# Redesigning a minibinder for a PilZ domain-containing protein

The target was a PilZ domain-containing protein from Desulfobacterales.

Target sequence: MKNNDNKIGREEVYNKILAIILALSEAQMRNLLKSLEKWQQSKFDEKRKYHRKQTFIWTECSANTRFFTDFIQNLSVSGLFIETQLPFFVGEELSMTFSLPGADDPIKITGKIVRIDSNGIGVQFDEHLTDI

Starting minibinder: MSVEAEQEEIKEELRELIEAIEFDGPIDVERGDEIHERILDILSSGNELDEELQRLYSRAQFKLGMEAQAAGQYDLVEEVMDNMREYQRALAQ

Backbone model:
Amino acid sequence: MKNNDNKIGREEVYNKILAIILALSEAQMRNLLKSLEKWQQSKFDEKRKYHRKQTFIWTECSANTRFFTDFIQNLSVSGLFIETQLPFFVGEELSMTFSLPGADDPIKITGKIVRIDSNGIGVQFDEHLTDI
Amino acid sequence: MSVEAEQEEIKEELRELIEAIEFDGPIDVERGDEIHERILDILSSGNELDEELQRLYSRAQFKLGMEAQAAGQYDLVEEVMDNMREYQRALAQ
Repeated sequence: MKNNDNKIGREEVYNKILAIILALSEAQMRNLLKSLEKWQQSKFDEKRKYHRKQTFIWTECSANTRFFTDFIQNLSVSGLFIETQLPFFVGEELSMTFSLPGADDPIKITGKIVRIDSNGIGVQFDEHLTDI
Repeated sequence: MSVEAEQEEIKEELRELIEAIEFDGPIDVERGDEIHERILDILSSGNELDEELQRLYSRAQFKLGMEAQAAGQYDLVEEVMDNMREYQRALAQ
């Protein structure tokens, strides 16, 4: 009865909710509907606001003959992480150009891929950022 | 029109889009979306993209995304991000 366990619990909750709704006046039901719609909209708006306010560090990259744009995370003097959907191999060379918030000039640096995980690649710079 | 001629047209359109953004023109993400679909059509037909086209499209994505973000137009940033991910998946195939 695997398929019925969730339905039985959910169906009982549904029937209780339905009984409450059927007892409401028309005006009370209209007010309830407006409240539910506002609640649904606020959940959607909250997700959009969070997503909209996120600031990304964009980078232009080239690897061999491929050119792509992606986002930088975990920046340090010796390396960074790039979120990417592109496949790579450990040891591949990258050229990167990005601008830090508040900086006037872009940073241009090269490095090697030293780690690959499900969300992107870890890059070790050929030289420290403080030395360029 | 041949695939090669289509790629040359796309390159010219990308140059115009990038130039407009660089000279305080519109952040024309809608035009970017139209170009995106044409690039995906080329890839889905089993054709390789010209290296210069790849460079220009990467540059256009960068300019559109950064300028939309700087202007606080976060719905447009999301559109550029969606196109980037879709493009990368198509390139990986």

Every structure and binding outcome here was computed, and none came from an experiment.

## E78K and Y87F

With E78K and Y87F in place, predicted binding was far weaker than for the starting design, our first baseline. Both sat in binder helix 4, where E78 had rested against target H51 and Y87 had grazed target F67. The candidate could not be placed reliably. A lysine near the target's basic R52 and K53 may have been repelled, but we cannot separate that from the lost tyrosine hydroxyl.

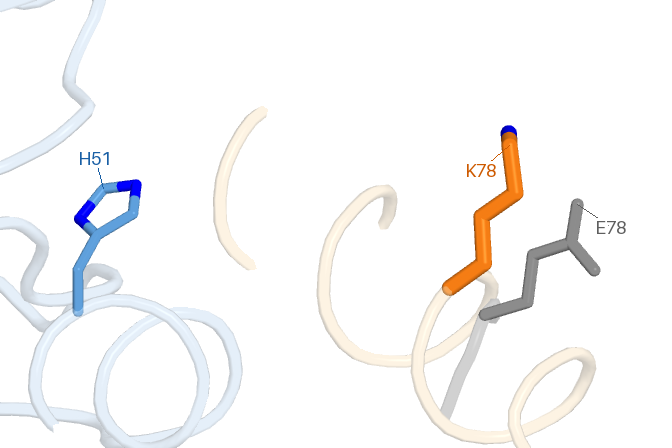
E78K beside target H51, with the old side chain gray, the new one orange and target residues blue. Each close-up shows one of several predicted models, with close polar atoms joined by dashes; the text counts only contacts that most of the models share.

## M84H

M84H greatly weakened predicted binding, leaving no trustworthy pose. This helix 4 methionine had nestled against target W58, T69 and F71. A rigid, polar histidine presumably suited that largely aromatic patch less well than a flexible, greasy chain.

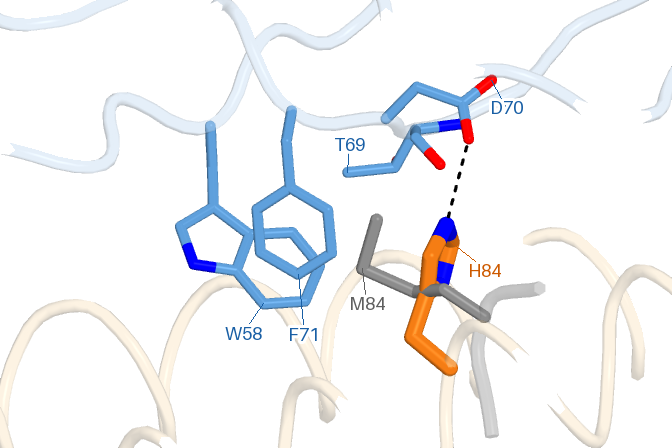
M84H among target W58, T69, D70 and F71.

## F62Y

F62Y probably made no difference to binding, according to the prediction, and we kept phenylalanine. Both rings reached from binder helix 3 across target W58, T59, E60 and T69, so there was apparently room for a hydroxyl but no benefit from it.

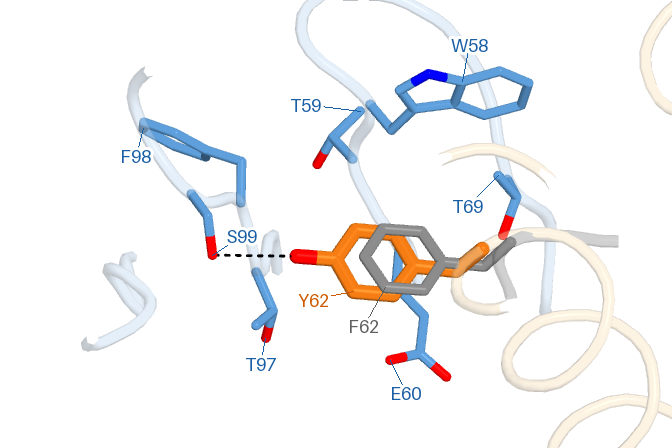
F62Y with target W58, T59, E60 and T69.

## S58R and Q69M

Predicted binding deteriorated sharply with S58R and Q69M, both in helix 3. Binder S58 had hydrogen-bonded to the backbone of target F68 and T69 and to the T69 side chain. Binder Q69 had bonded to target W58 and the F56 backbone. No dependable pose emerged. Arginine may have been too bulky, and methionine could not replace an amide's bonds, so either could have been responsible.

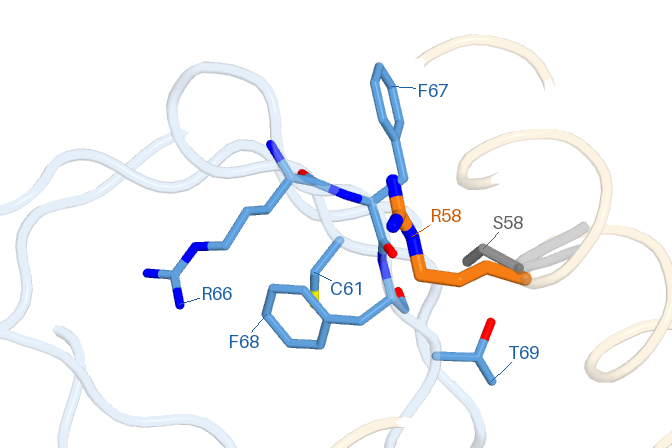
S58R, overlaid on the earlier pose, near target F67, F68 and T69.

## E78R and Q88L

With E78R and Q88L in place, modelled binding was far weaker than for the baseline, and the pose was uncertain. Position 78 again turned positive beside target H51. Further along helix 4, leucine removed an amide that had hydrogen-bonded to target D70 and the backbone of T69 and Q85. Both repulsion and lost bonds were plausible causes.

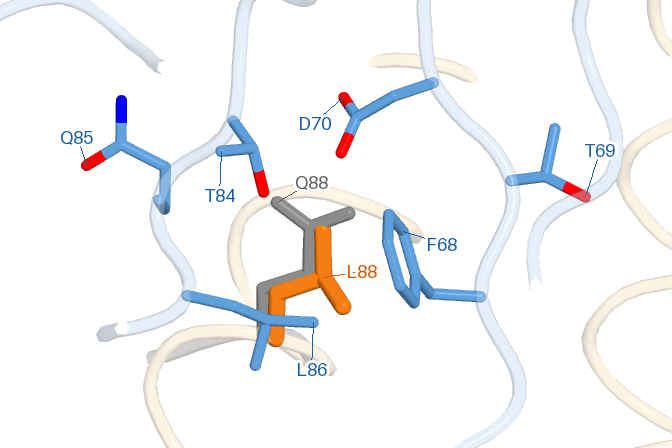
Q88L, overlaid on the earlier pose, near target T69, D70, Q85 and L86.

## Q54V and F62D

Q54V and F62D together greatly weakened predicted binding and gave no credible complex. In helix 3, Q54 had leaned on target F67. Aspartate at binder position 62 exchanged a broad ring for a negative charge near target E60, which made it the likelier culprit, though it was not tested alone.

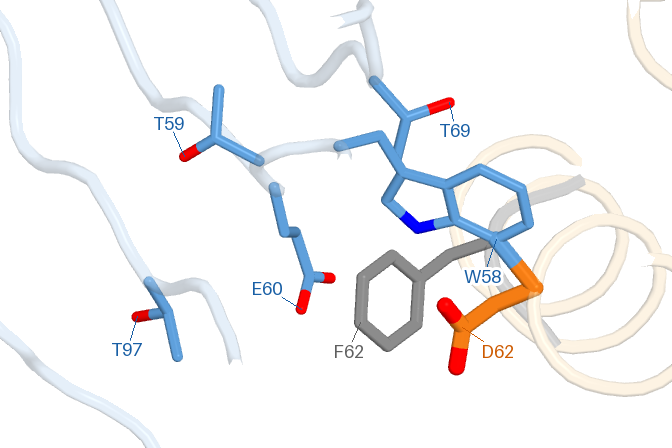
F62D with target W58, T59, E60 and T69.

## G65P and V80A

G65P and V80A were predicted to impair binding severely. In helix 3, proline pressed on target W58, which glycine had only brushed, while in helix 4 alanine gave up valine's hold on that same ring. Despite new contacts elsewhere, binder Q69 lost its hydrogen bond to W58, and binder M84 left target F71. Proline may have distorted the helix, although the smaller alanine could also have mattered.

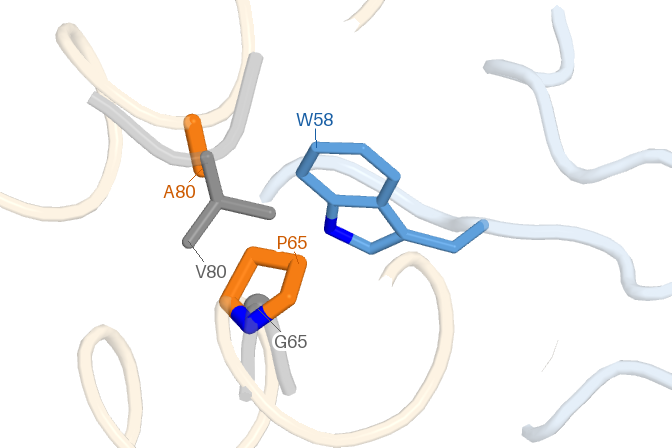
G65P and V80A around target W58.

## G65E

Computed binding fell far below the baseline with G65E alone, and no reliable pose remained. Glycine had lain just within reach of target W58. Together with the proline candidate, this suggested that the tryptophan left little room for a side chain here.

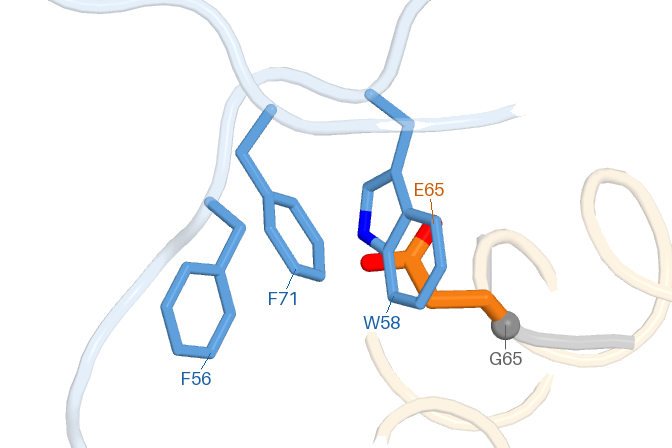
G65E, overlaid on the earlier pose, near target F56, W58 and F71.

## Q88E

With Q88E in place, predicted binding was stronger, and this candidate became the baseline. The helix 4 glutamate kept the hydrogen bond to the target's Q85 backbone and the contact with L86. Yet it lost glutamine's bonds to target T69 and D70, and it sat near D70's own negative charge. These contacts did not explain the gain.

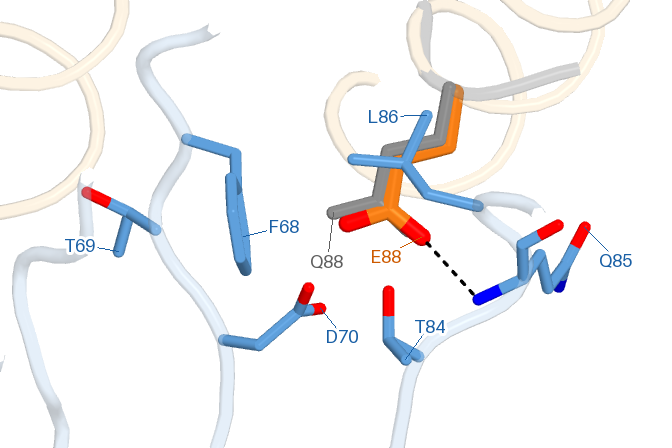
Q88E among target T69, D70, Q85 and L86.

## F62L

F62L weakened predicted binding. Leucine still met target W58, E60 and T69 but no longer reached T59. Binder Q54 gained a hydrogen bond to the target's F67 backbone, and binder E78 formed a salt bridge with target R48, but these apparently did not make up for losing the flat ring.

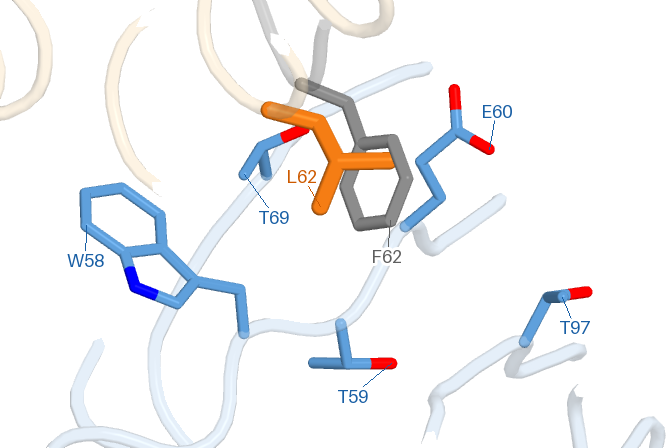
F62L with target W58, T59, E60 and T69.

## E51A

E51A was predicted to make little difference to binding, so the baseline stood. This helix 3 glutamate had lain against target T65, whereas alanine only skimmed target F67, and binder M84 slipped away from target D70. Neither lost contact seemed essential.

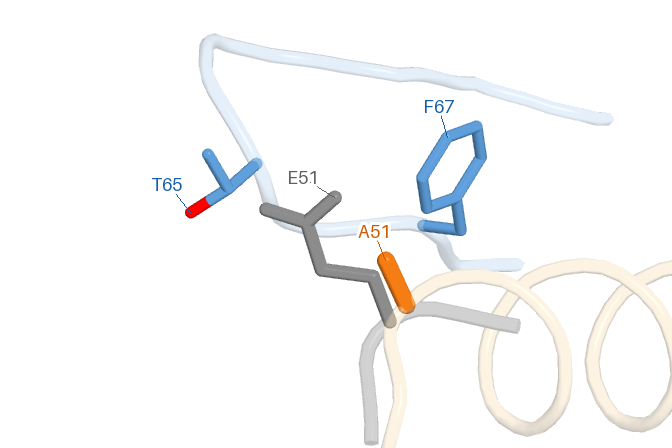
E51A near target T65 and F67.

## E51Y and R55Q

Predicted binding deteriorated greatly with E51Y and R55Q. In helix 3, tyrosine kept the contact with target T65 and added F67, while glutamine stayed against F67 as arginine had. The contacts offered no explanation, and neither change could be singled out.

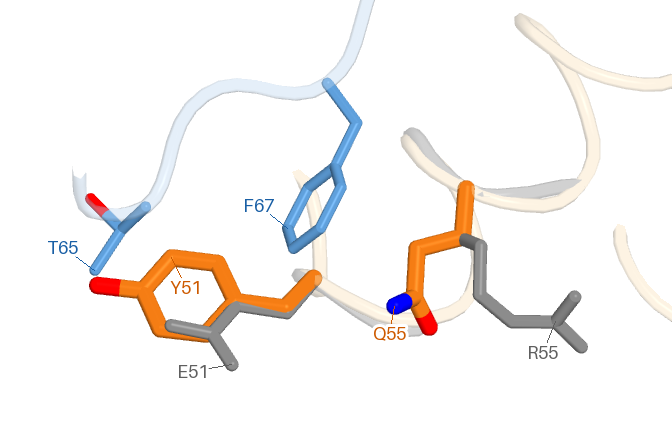
E51Y and R55Q near target T65 and F67, with the old binder overlaid on the new pose.

## L91M

With L91M in place, expected binding was about the same as for the baseline, and leucine stayed. Near the end of helix 4, methionine met target L86 more lightly than leucine had, suggesting that a snug fit there was not critical.

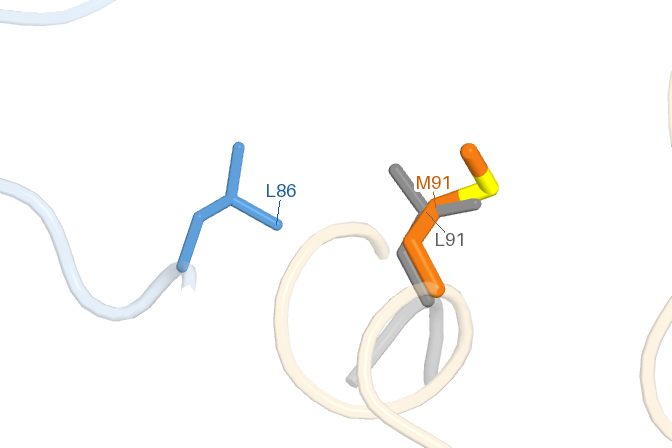
L91M beside target L86.

## F62M and M84L

F62M and M84L weakened modelled binding. Methionine at binder position 62 kept target E60 and T69 but lost W58 and T59. Leucine at 84 kept target W58 and T69 but lost D70 and F71. Binder Q54 gained a bond to the target's F67 backbone, yet both new side chains covered less surface, which probably cost more.

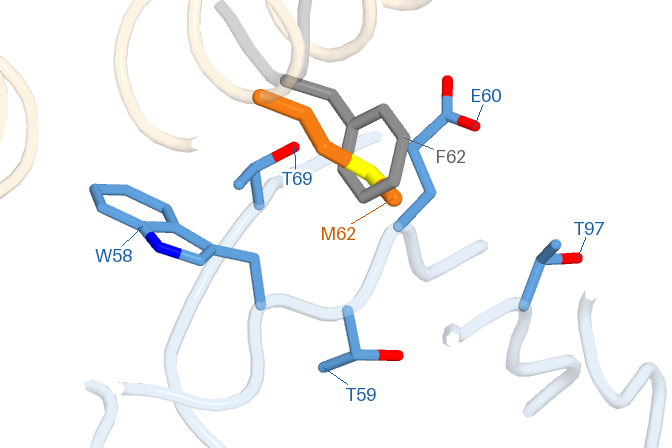
F62M with target W58, T59, E60 and T69.

## E78Q and A92V

E78Q and A92V probably improved binding, going by the prediction, and both entered the baseline alongside Q88E. By now E78 had no persistent target contact, and glutamine only brushed target H51 and R52. At the tip of helix 4, valine settled against target P87, which alanine had scarcely reached, while binder Q54 lost touch with target F67. The added hydrophobic contact was a plausible reason, but neither change was tested alone.

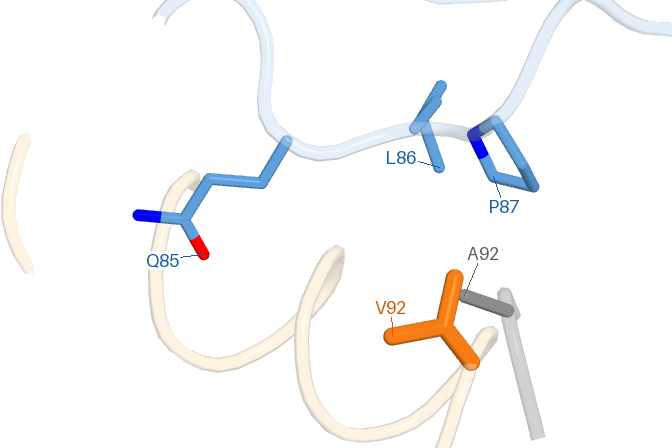
A92V near target Q85, L86 and P87.

## Q69N and R85S

Predicted binding dropped far below the new baseline with Q69N and R85S. The shorter asparagine lost glutamine's hydrogen bonds to target F56 and W58 and merely grazed target Q54. In helix 4, R85 had formed salt bridges with target D70 and E83 and lain against F71, and serine traded these for hydrogen bonds to target Q85. Neighboring contacts loosened too, so reach may have mattered at either position or both.

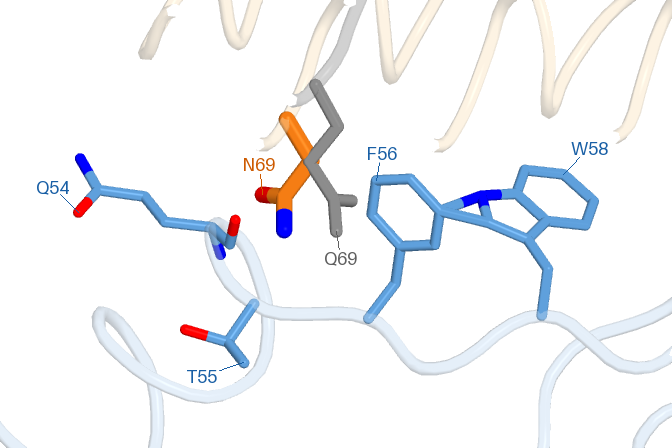
Q69N near target Q54, T55, F56 and W58.

## R55K and F62W

With R55K and F62W in place, predicted binding was weaker than for the baseline. Lysine kept arginine's contact with target F67. Tryptophan kept all of phenylalanine's partners, reached target T97 and hydrogen-bonded to the target's W58 backbone. The richer contacts did not account for the decline, which could have come from either change.

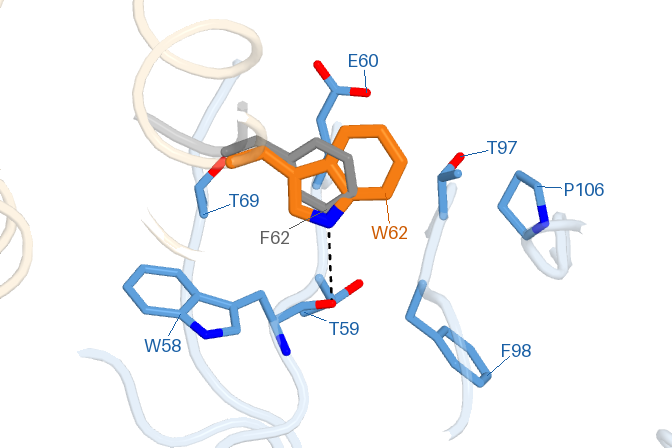
F62W with target W58, T59, E60, T69 and T97.

## S58V and M84S

S58V and M84S weakened predicted binding. Valine fitted against target F67, F68 and T69 but made none of the original serine's hydrogen bonds. Serine at binder position 84 lost target W58 and F71 and hardly reached T69. Binder Q69 also lost its bond to W58. Lost polar anchoring and lost hydrophobic cover may both have contributed.

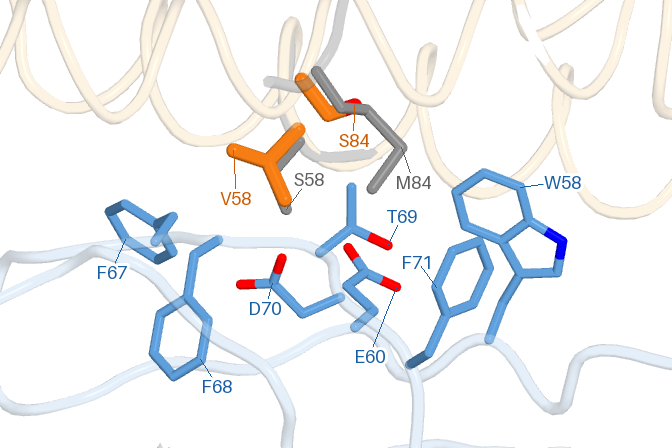
S58V and M84S with target W58, F67, F68, T69 and F71.

## V80I

V80I made essentially no difference to predicted binding, and valine stayed. Both side chains reached from helix 4 to target W58, so the extra carbon seemed tolerated but brought no new partner.

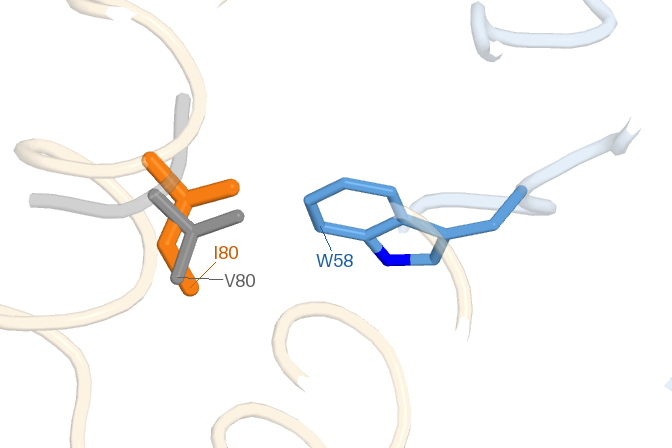
V80I beside target W58.

## What this target wants from a binder

The best design carried E78Q, Q88E and A92V. It had a confidently modelled interface and was predicted to bind better than the starting design.

Final sequence: MSVEAEQEEIKEELRELIEAIEFDGPIDVERGDEIHERILDILSSGNELDEELQRLYSRAQFKLGMEAQAAGQYDLVQEVMDNMREYERALVQ

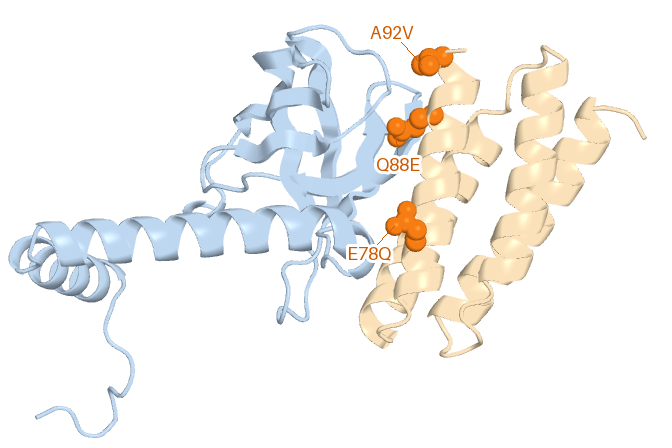
The final complex, with the target pale blue, the binder pale orange and side chains that differ from the start as orange spheres.

The predictions favored hydrophobic cover from binder helices 3 and 4 over the target's F56, W58, T69 and F71. That meant phenylalanine or tyrosine at binder position 62, methionine at 84, valine or isoleucine at 80, and glycine at 65 to leave room for the tryptophan. Binder V77 and M81 also covered this patch but were never varied.

Around that core, the favored designs kept a small hydrogen-bonding serine at binder position 58, a long amide at 69, and an arginine at 85 facing target D70 and E83, although these were only tested in paired changes. Glutamate was preferred at 88, and glutamine at 78 with valine at 92 was favored as a pair.

The predictions argued against losing the ring at 62, putting histidine at 84 or filling the space at 65. More tentatively, they disfavored positive charge at 78 and replacing R55. Extra contacts alone were no guarantee of stronger predicted binding.